# Changing a minibinder against a Hymenobacter head-tail connector protein

The target is a head-tail connector protein from Hymenobacter, or possibly one domain of it.

Target sequence: MPLPITLADAKAQCRIPDRDTAEDALLQSYLVVAGAVFEKLSKRSFDATGDEALTAGELAIAGQWLLLMVAHLYDTRQPVITDVRAVSVEVPKTLDFLMDLIRVPSL

Starting binder sequence: SDFPEGYREFLEENKDVPNLQNSATVGAFYLKERIKDPERAEEIERRFFRVAAEIAEEGEENLDRHIDALVEVARDAASN

Co-folded model of the target and the binder:
């Protein structure tokens, strides 16, 4: 399943005009990283089906989390990441509110 | 539930037009799933989106007032 936000949404969050495509590849890589970090921290998957799938409300929460996270990566000019397992990405504490609404405790 | 208080803190920490508009959507969808009466759930949802429309119209002015409005709707949704 695709992420609940698009490249255009991410560009708007970062105040980048739609016609300015110079950093599209970089922002796309940030979306991938943000999505991977979200799934790791939440113990939820965008690919889940049935009872484990994110509800419409949970997708809205995840969408806001992703937008704020992508903007954070962009503001700090994080390098492009080729192995998400090796990444130690600092997640802003303000995002804990959103994460706490959907997090499944670790087993 | 401490949702209204945590919501206020989050809104204060992320006080700009895009975040407040997105947060109205978050509030609406999160809280309406916790309301058993469908008519009340729809009213709460309409109230959140009415605030979002006001934010869009006014822009960066009166963000403190918009935060108060969003939190008020959240508190009403949390009370029976």
């Amino acid at each position: 399943m695709p992420l609940p936000i698009t490249l255009a949404d991410a560009k708007a969050q970062c105040r980048i005009p739609d016609r300015d495509t110079a950093e599209d590849a970089l922002l796309q890589s940030y979306l991938v990283v943000a999505g991977a970090v979200f799934e790791k921290l939440s113990k939820r998957s965008f690919d889940a089906t049935g009872d484990e799938a994110l509800t419409a409300g949970e997708l809205a929460i995840a969408g806001q989390w992703l937008l704020l996270m992508v903007a954070h990566l962009y503001d700090t000019r994080q390098p492009v990441i080729t192995d998400v397992r090796a990444v130690s990405v600092e997640v802003p504490k303000t995002l804990d509110f959103l994460m706490d609404l959907i997090r499944v405790p670790s087993l | 539930s401490d949702f209204p208080e945590g919501y206020r803190e989050f809104l204060e920490e992320n006080k700009d037009v895009p975040n407040l508009q997105n947060s109205a959507t978050v509030g609406a969808f999160y809280l309406k799933e916790r309301i058993k009466d469908p008519e009340r759930a729809e009213e709460i949802e309409r109230r959140f989106f009415r605030v979002a429309a006001e934010i869009a119209e006014e822009g960066e002015e009166n963000l403190d007032r918009h935060i108060d409005a969003l939190v008020e709707v959240a508190r009403d949704a949390a009370s029976n």

All structures and binding effects here are computed predictions, not laboratory measurements.

## 1. Mutant F10W

Binder F10, in helix 1, packs against target Q64, L68, F97 and L98. If the template (the best design so far, here the starting binder) acquires F10W, which way does binding move?

Prediction: Sharply downward, most likely. The mutant has no reliable bound position. Tryptophan's double ring may be too bulky for this site.

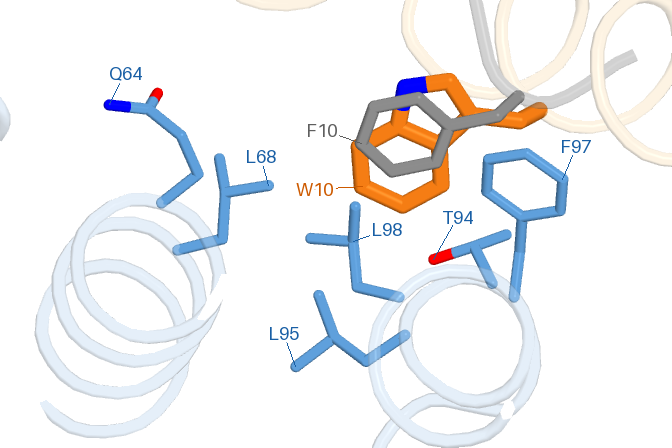
F10W is shown near target Q64, L68, F97 and L98, with the old side chain gray, the new one orange and target residues blue. Throughout, dashed lines are the polar contacts of just the one model drawn; only those that persist from model to model count as bonds in the text.

## 2. Mutant Y7L, F10A, N22D

Binder Y7 rests on target F97, as does F10, while N22 in helix 2 meets target Q64. Do Y7L, F10A and N22D favor or disfavor binding?

Prediction: They strongly disfavor it, and no convincing complex forms. Removing two aromatic rings probably strips away hydrophobic packing, though the three effects cannot be separated.

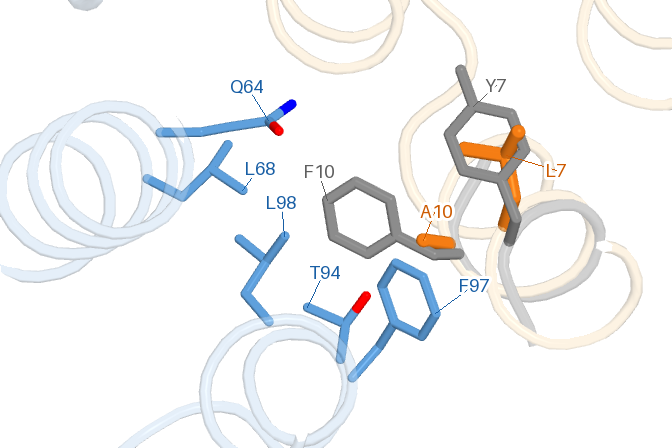
F10A and Y7L are overlaid on the template's pose near target Q64, L68, F97 and L98.

## 3. Mutant Y7F

Y7F removes the hydroxyl from the binder's helix 1 tyrosine, which lies against target F97. Would this be a step backward?

Prediction: No, a step forward, and the mutant becomes the template. F7 still touches target F97, so the contacts do not explain the gain. A less polar ring may suit that hydrophobic neighbor.

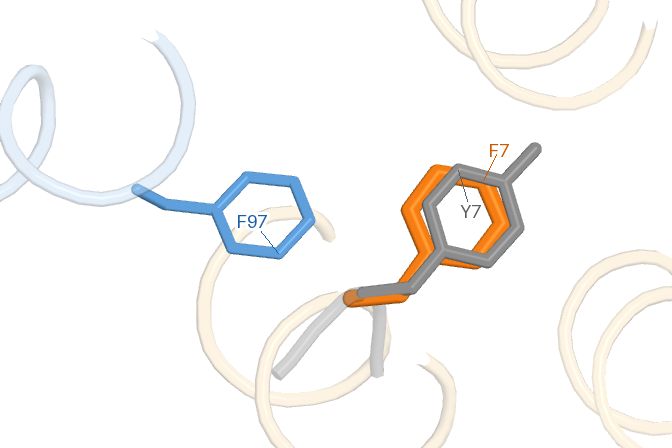
Y7F is shown beside target F97.

## 4. Mutant F10S, E13F, V26F

Binder F10 meets target Q64, L68, F97 and L98, E13 hydrogen-bonds to target T94, and V26 in helix 2 contacts target I61 and Q64. Do F10S, E13F and V26F leave affinity intact?

Prediction: No, expected affinity drops steeply, and the binder's placement becomes uncertain. Lost packing at 10, a lost hydrogen bond at 13 and crowding at 26 could each contribute.

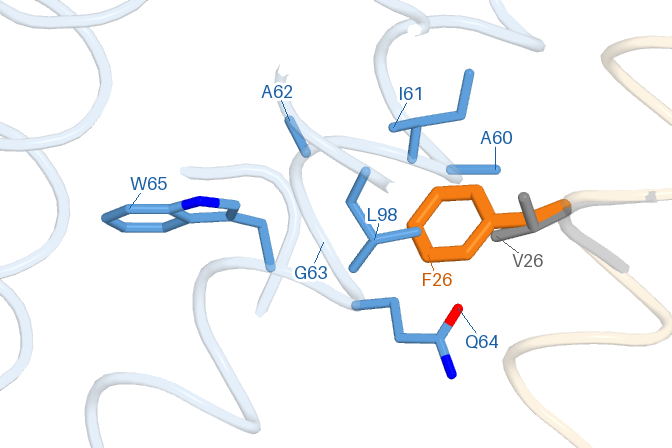
V26F is overlaid on the template's pose near target A60, I61 and Q64.

## 5. Mutant E13H, N19G, E33D

Binder E13 hydrogen-bonds to target T94. In helix 2, N19 bonds to target Q13 and Q64, and E33 grazes target T55 and G57. Claim: the E13H, N19G, E33D mutant and the template bind about equally. True or false?

Prediction: False; the mutant is modelled to bind far worse. H13 touches target T94 without bonding, G19 has no stable contact, and D33 only brushes target T55. Binder N14 and S23 also lose hydrogen bonds, although N22 gains one to target Q64. A thinner polar network is a plausible cause.

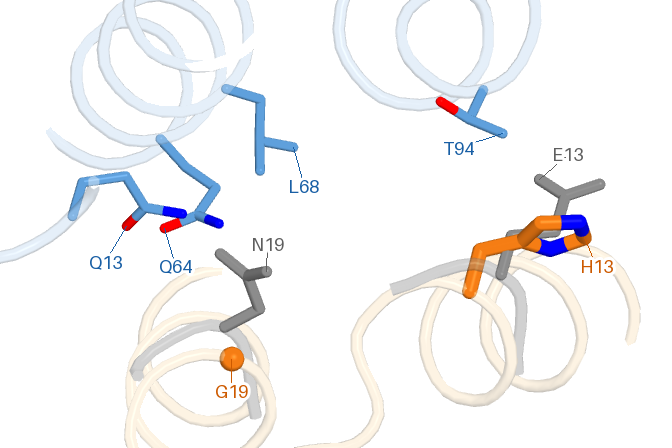
E13H and N19G are shown with target Q13, Q64, L68 and T94.

## 6. Mutant N22Y

Binder N22 sits against target Q64. Is there any binding benefit from N22Y?

Prediction: None. It is a serious predicted liability, leaving no trustworthy bound arrangement. There may be too little room for a tyrosine ring.

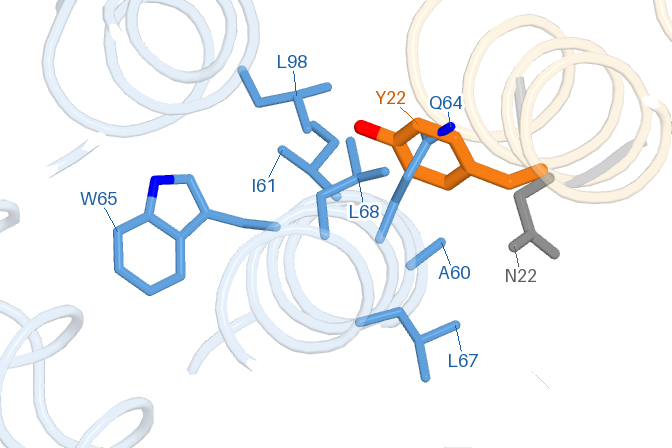
N22Y is overlaid on the template's pose near target A60, Q64 and L67.

## 7. Mutant G6R

Binder G6, in helix 1, scarcely reaches target F97. Suppose the template acquires G6R: which direction does binding take?

Prediction: Upward, most likely, and the change joins the template. R6 lies against target F97 and forms a salt bridge with target D100. Arginine seems to suit both, offering a hydrocarbon stem to the ring and a positive tip to the acid.

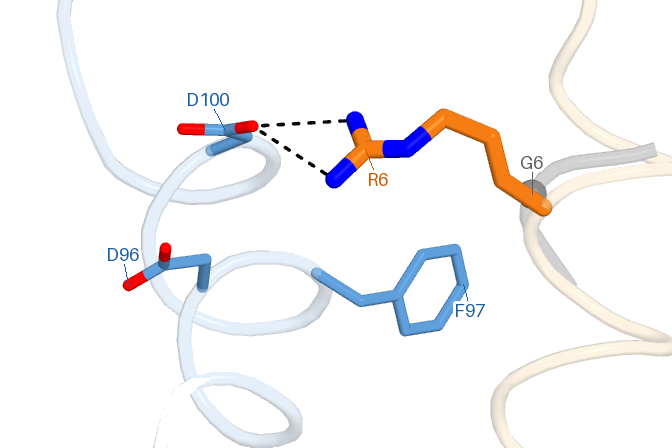
G6R is shown with target D96, F97 and D100.

## 8. Mutant F3M, Y30G, E33D

Binder F3, in helix 1, covers target F97 and L101. In helix 2, Y30 meets target L101 and E33 skims target T55. Do F3M, Y30G and E33D favor or disfavor binding?

Prediction: They disfavor it. M3 touches target F97 and L107, while G30 and D33 make only faint contact. Binder R34 picks up target L101, but E13 and N14 lose their hydrogen bonds to target T94. Losing two rings may cost packing, and glycine may loosen the helix.

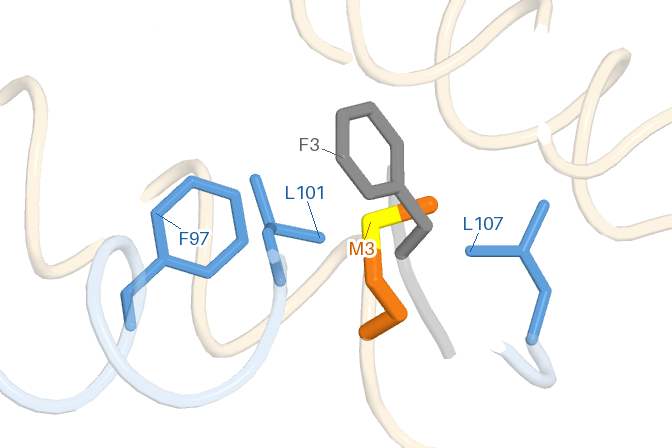
F3M is shown with target F97, L101 and L107.

## 9. Mutant Y30V

Binder Y30 leans on target L101. Would Y30V, a much smaller side chain, set the binder back?

Prediction: No, it is more like standing still, and the template keeps Y30. V30 contacts target I61 and L101, and binder V26 gains target A60. A small hydrophobic group apparently supplies enough packing here.

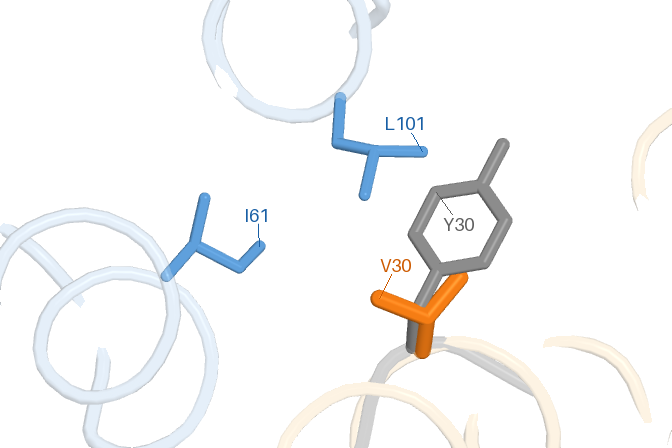
Y30V is shown with target I61 and L101.

## 10. Mutant R6L, F7Y, Y30Q

Binder R6 pairs with target D100, R6 and F7 touch target F97, and Y30 meets target L101. Does affinity hold up under R6L, F7Y and Y30Q?

Prediction: No, computed affinity falls heavily, with no dependable complex. The changes remove the salt bridge's positive charge, restore the less favored tyrosine and put a polar amide beside a leucine. All three may matter.

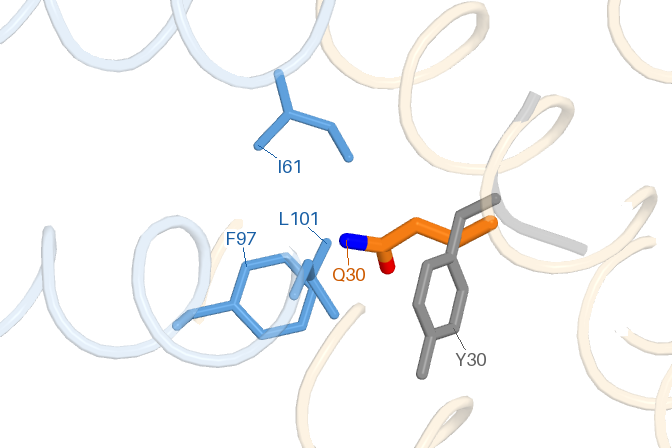
Y30Q is overlaid on the template's pose near target I61, F97 and L101.

## 11. Mutant N19Q

Binder N19 makes a backbone hydrogen bond with target Q64. Claim: the N19Q mutant binds about as well as the template. True or false?

Prediction: False; it is expected to bind worse. Yet Q19 keeps that bond, adds others to target Q13 and Q64, and touches target L68. The contacts do not explain the decline, a reminder that extra contacts need not help.

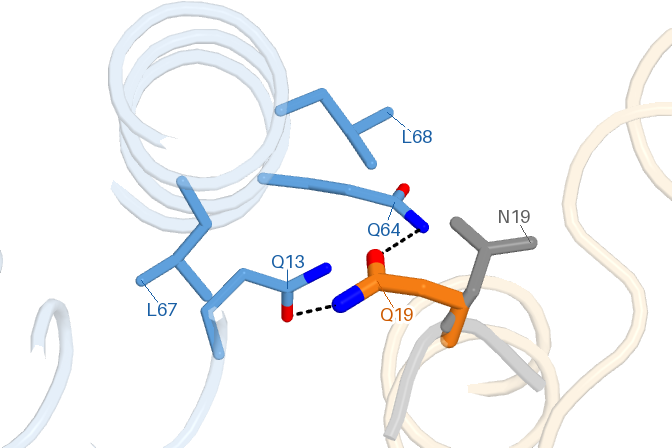
N19Q is shown with target Q13, Q64, L67 and L68.

## 12. Mutant N14F

Binder N14, in the loop after helix 1, touches target L68 and hydrogen-bonds to target T94. Does N14F bring any binding benefit?

Prediction: None; it carries a large predicted cost. F14 nestles against target L68, T94 and L95, but the hydrogen bond is gone. Added hydrophobic contact seemingly cannot replace a small polar residue in this loop.

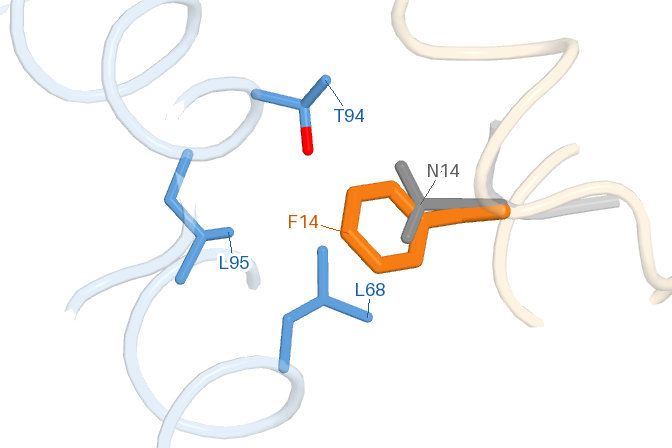
N14F is shown with target L68, T94 and L95.

## 13. Mutant F10L

Binder F10 spans target Q64, L68, F97 and L98. If the template takes on F10L, where does binding go?

Prediction: Far downward, most likely. L10 touches target Q64, T94 and F97 but misses L68 and L98. Binder N19 loses its backbone bond, while D16 gains a salt bridge to target R15. Since tryptophan also fares badly, the site probably needs phenylalanine's shape as well as its hydrophobicity.

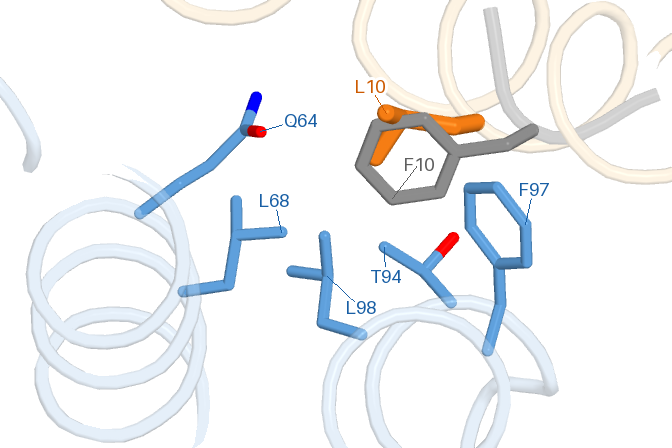
F10L is shown with target Q64, L68, T94, F97 and L98.

## 14. Mutant R6S, S23N, E60D

Binder R6 and loop residue E60 form salt bridges with target D100 and R15, respectively, and S23 in helix 2 hydrogen-bonds to target Q64. Are R6S, S23N and E60D favorable or unfavorable for binding?

Prediction: Highly unfavorable, and the binder finds no credible position. Each change alters a polar side chain's reach, which may break its pairing, but none can be singled out.

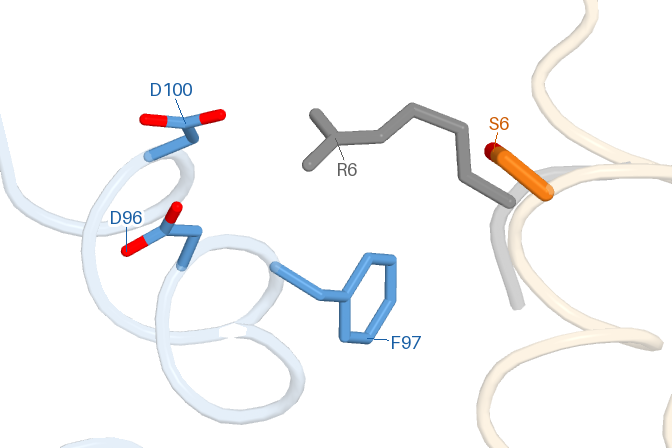
R6S is overlaid on the template's pose near target D96, F97 and D100.

## 15. Mutant R6F, E13Q, Y30W

Binder R6 engages target F97 and D100, E13 bonds to target T94, and Y30 rests on target L101. Would R6F, E13Q and Y30W be a step backward?

Prediction: Yes, modelled binding worsens greatly, and the bound arrangement is unresolved. Phenylalanine cannot form the salt bridge and tryptophan may crowd its site, though the individual effects are unknown.

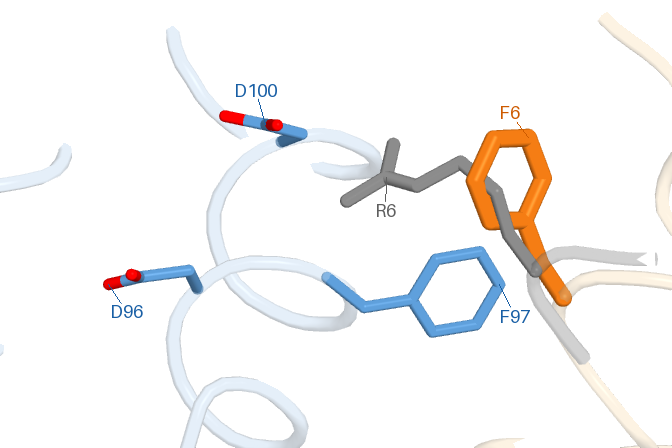
R6F is shown with target D96, F97 and D100.

## 16. Mutant V26A, G27M, N80Q

Binder V26 contacts target I61 and Q64, while its helix neighbor G27 and the terminal N80 make no lasting contact. Do V26A, G27M and N80Q leave affinity unchanged?

Prediction: No, expected affinity increases, and all three changes are kept. A26 meets target A60 and I61, M27 reaches target F97, and Q80 has no steady partner. Binder Y30 adds contact with target G57 and I61 and a hydrogen bond to the target L101 backbone. Shifting bulk from 26 to 27 may seat helix 2 better, though no change is tested alone.

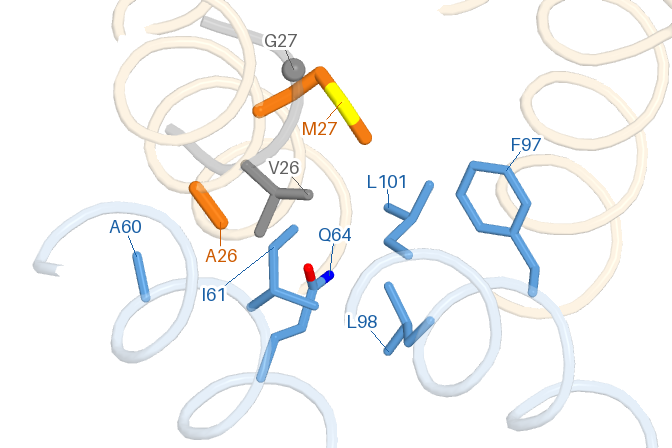
V26A and G27M are shown with target A60, I61, Q64 and F97.

## The final design and what the target wants

The best design is mutant 16, which carries G6R, Y7F, V26A, G27M and N80Q and is predicted to bind far better than the start.

Final binder sequence: SDFPERFREFLEENKDVPNLQNSATAMAFYLKERIKDPERAEEIERRFFRVAAEIAEEGEENLDRHIDALVEVARDAASQ

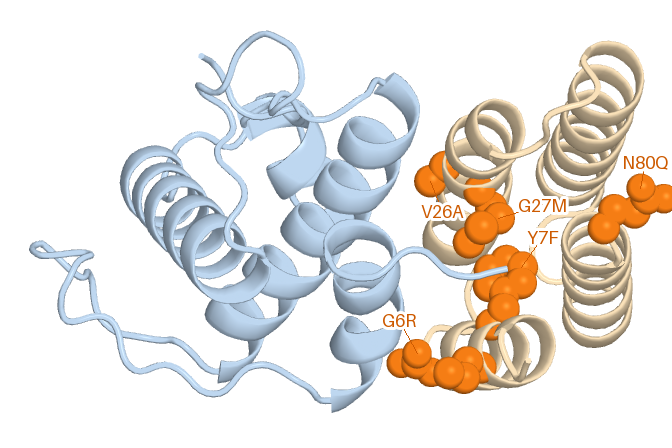
The final complex shows the target in pale blue and the binder in pale orange, with side chains that differ from the start as orange spheres.

The predictions favor hydrophobic cover around target F97, supplied by binder F3, F7, F10 and M27. Position 10, which also reaches target L68 and L98, strongly prefers phenylalanine to leucine or tryptophan, and position 7 prefers it to tyrosine. Arginine at 6 adds both packing and a charge partner for target D100.

Along binder helix 2, the favored combination is a small A26 beside a longer M27. Position 30 accepts tyrosine or valine against target L101, although valine is tested only before that pair is introduced.

The predictions also favor keeping the binder's polar contacts: E13 and N14 with target T94, N19 with target Q13 or Q64, and S23 with target Q64. The evidence is direct for N14 and N19, but comes only from combined changes for E13 and S23. They argue against phenylalanine at 14, tyrosine at 22 and a longer amide at 19, even where the larger side chain makes more contact.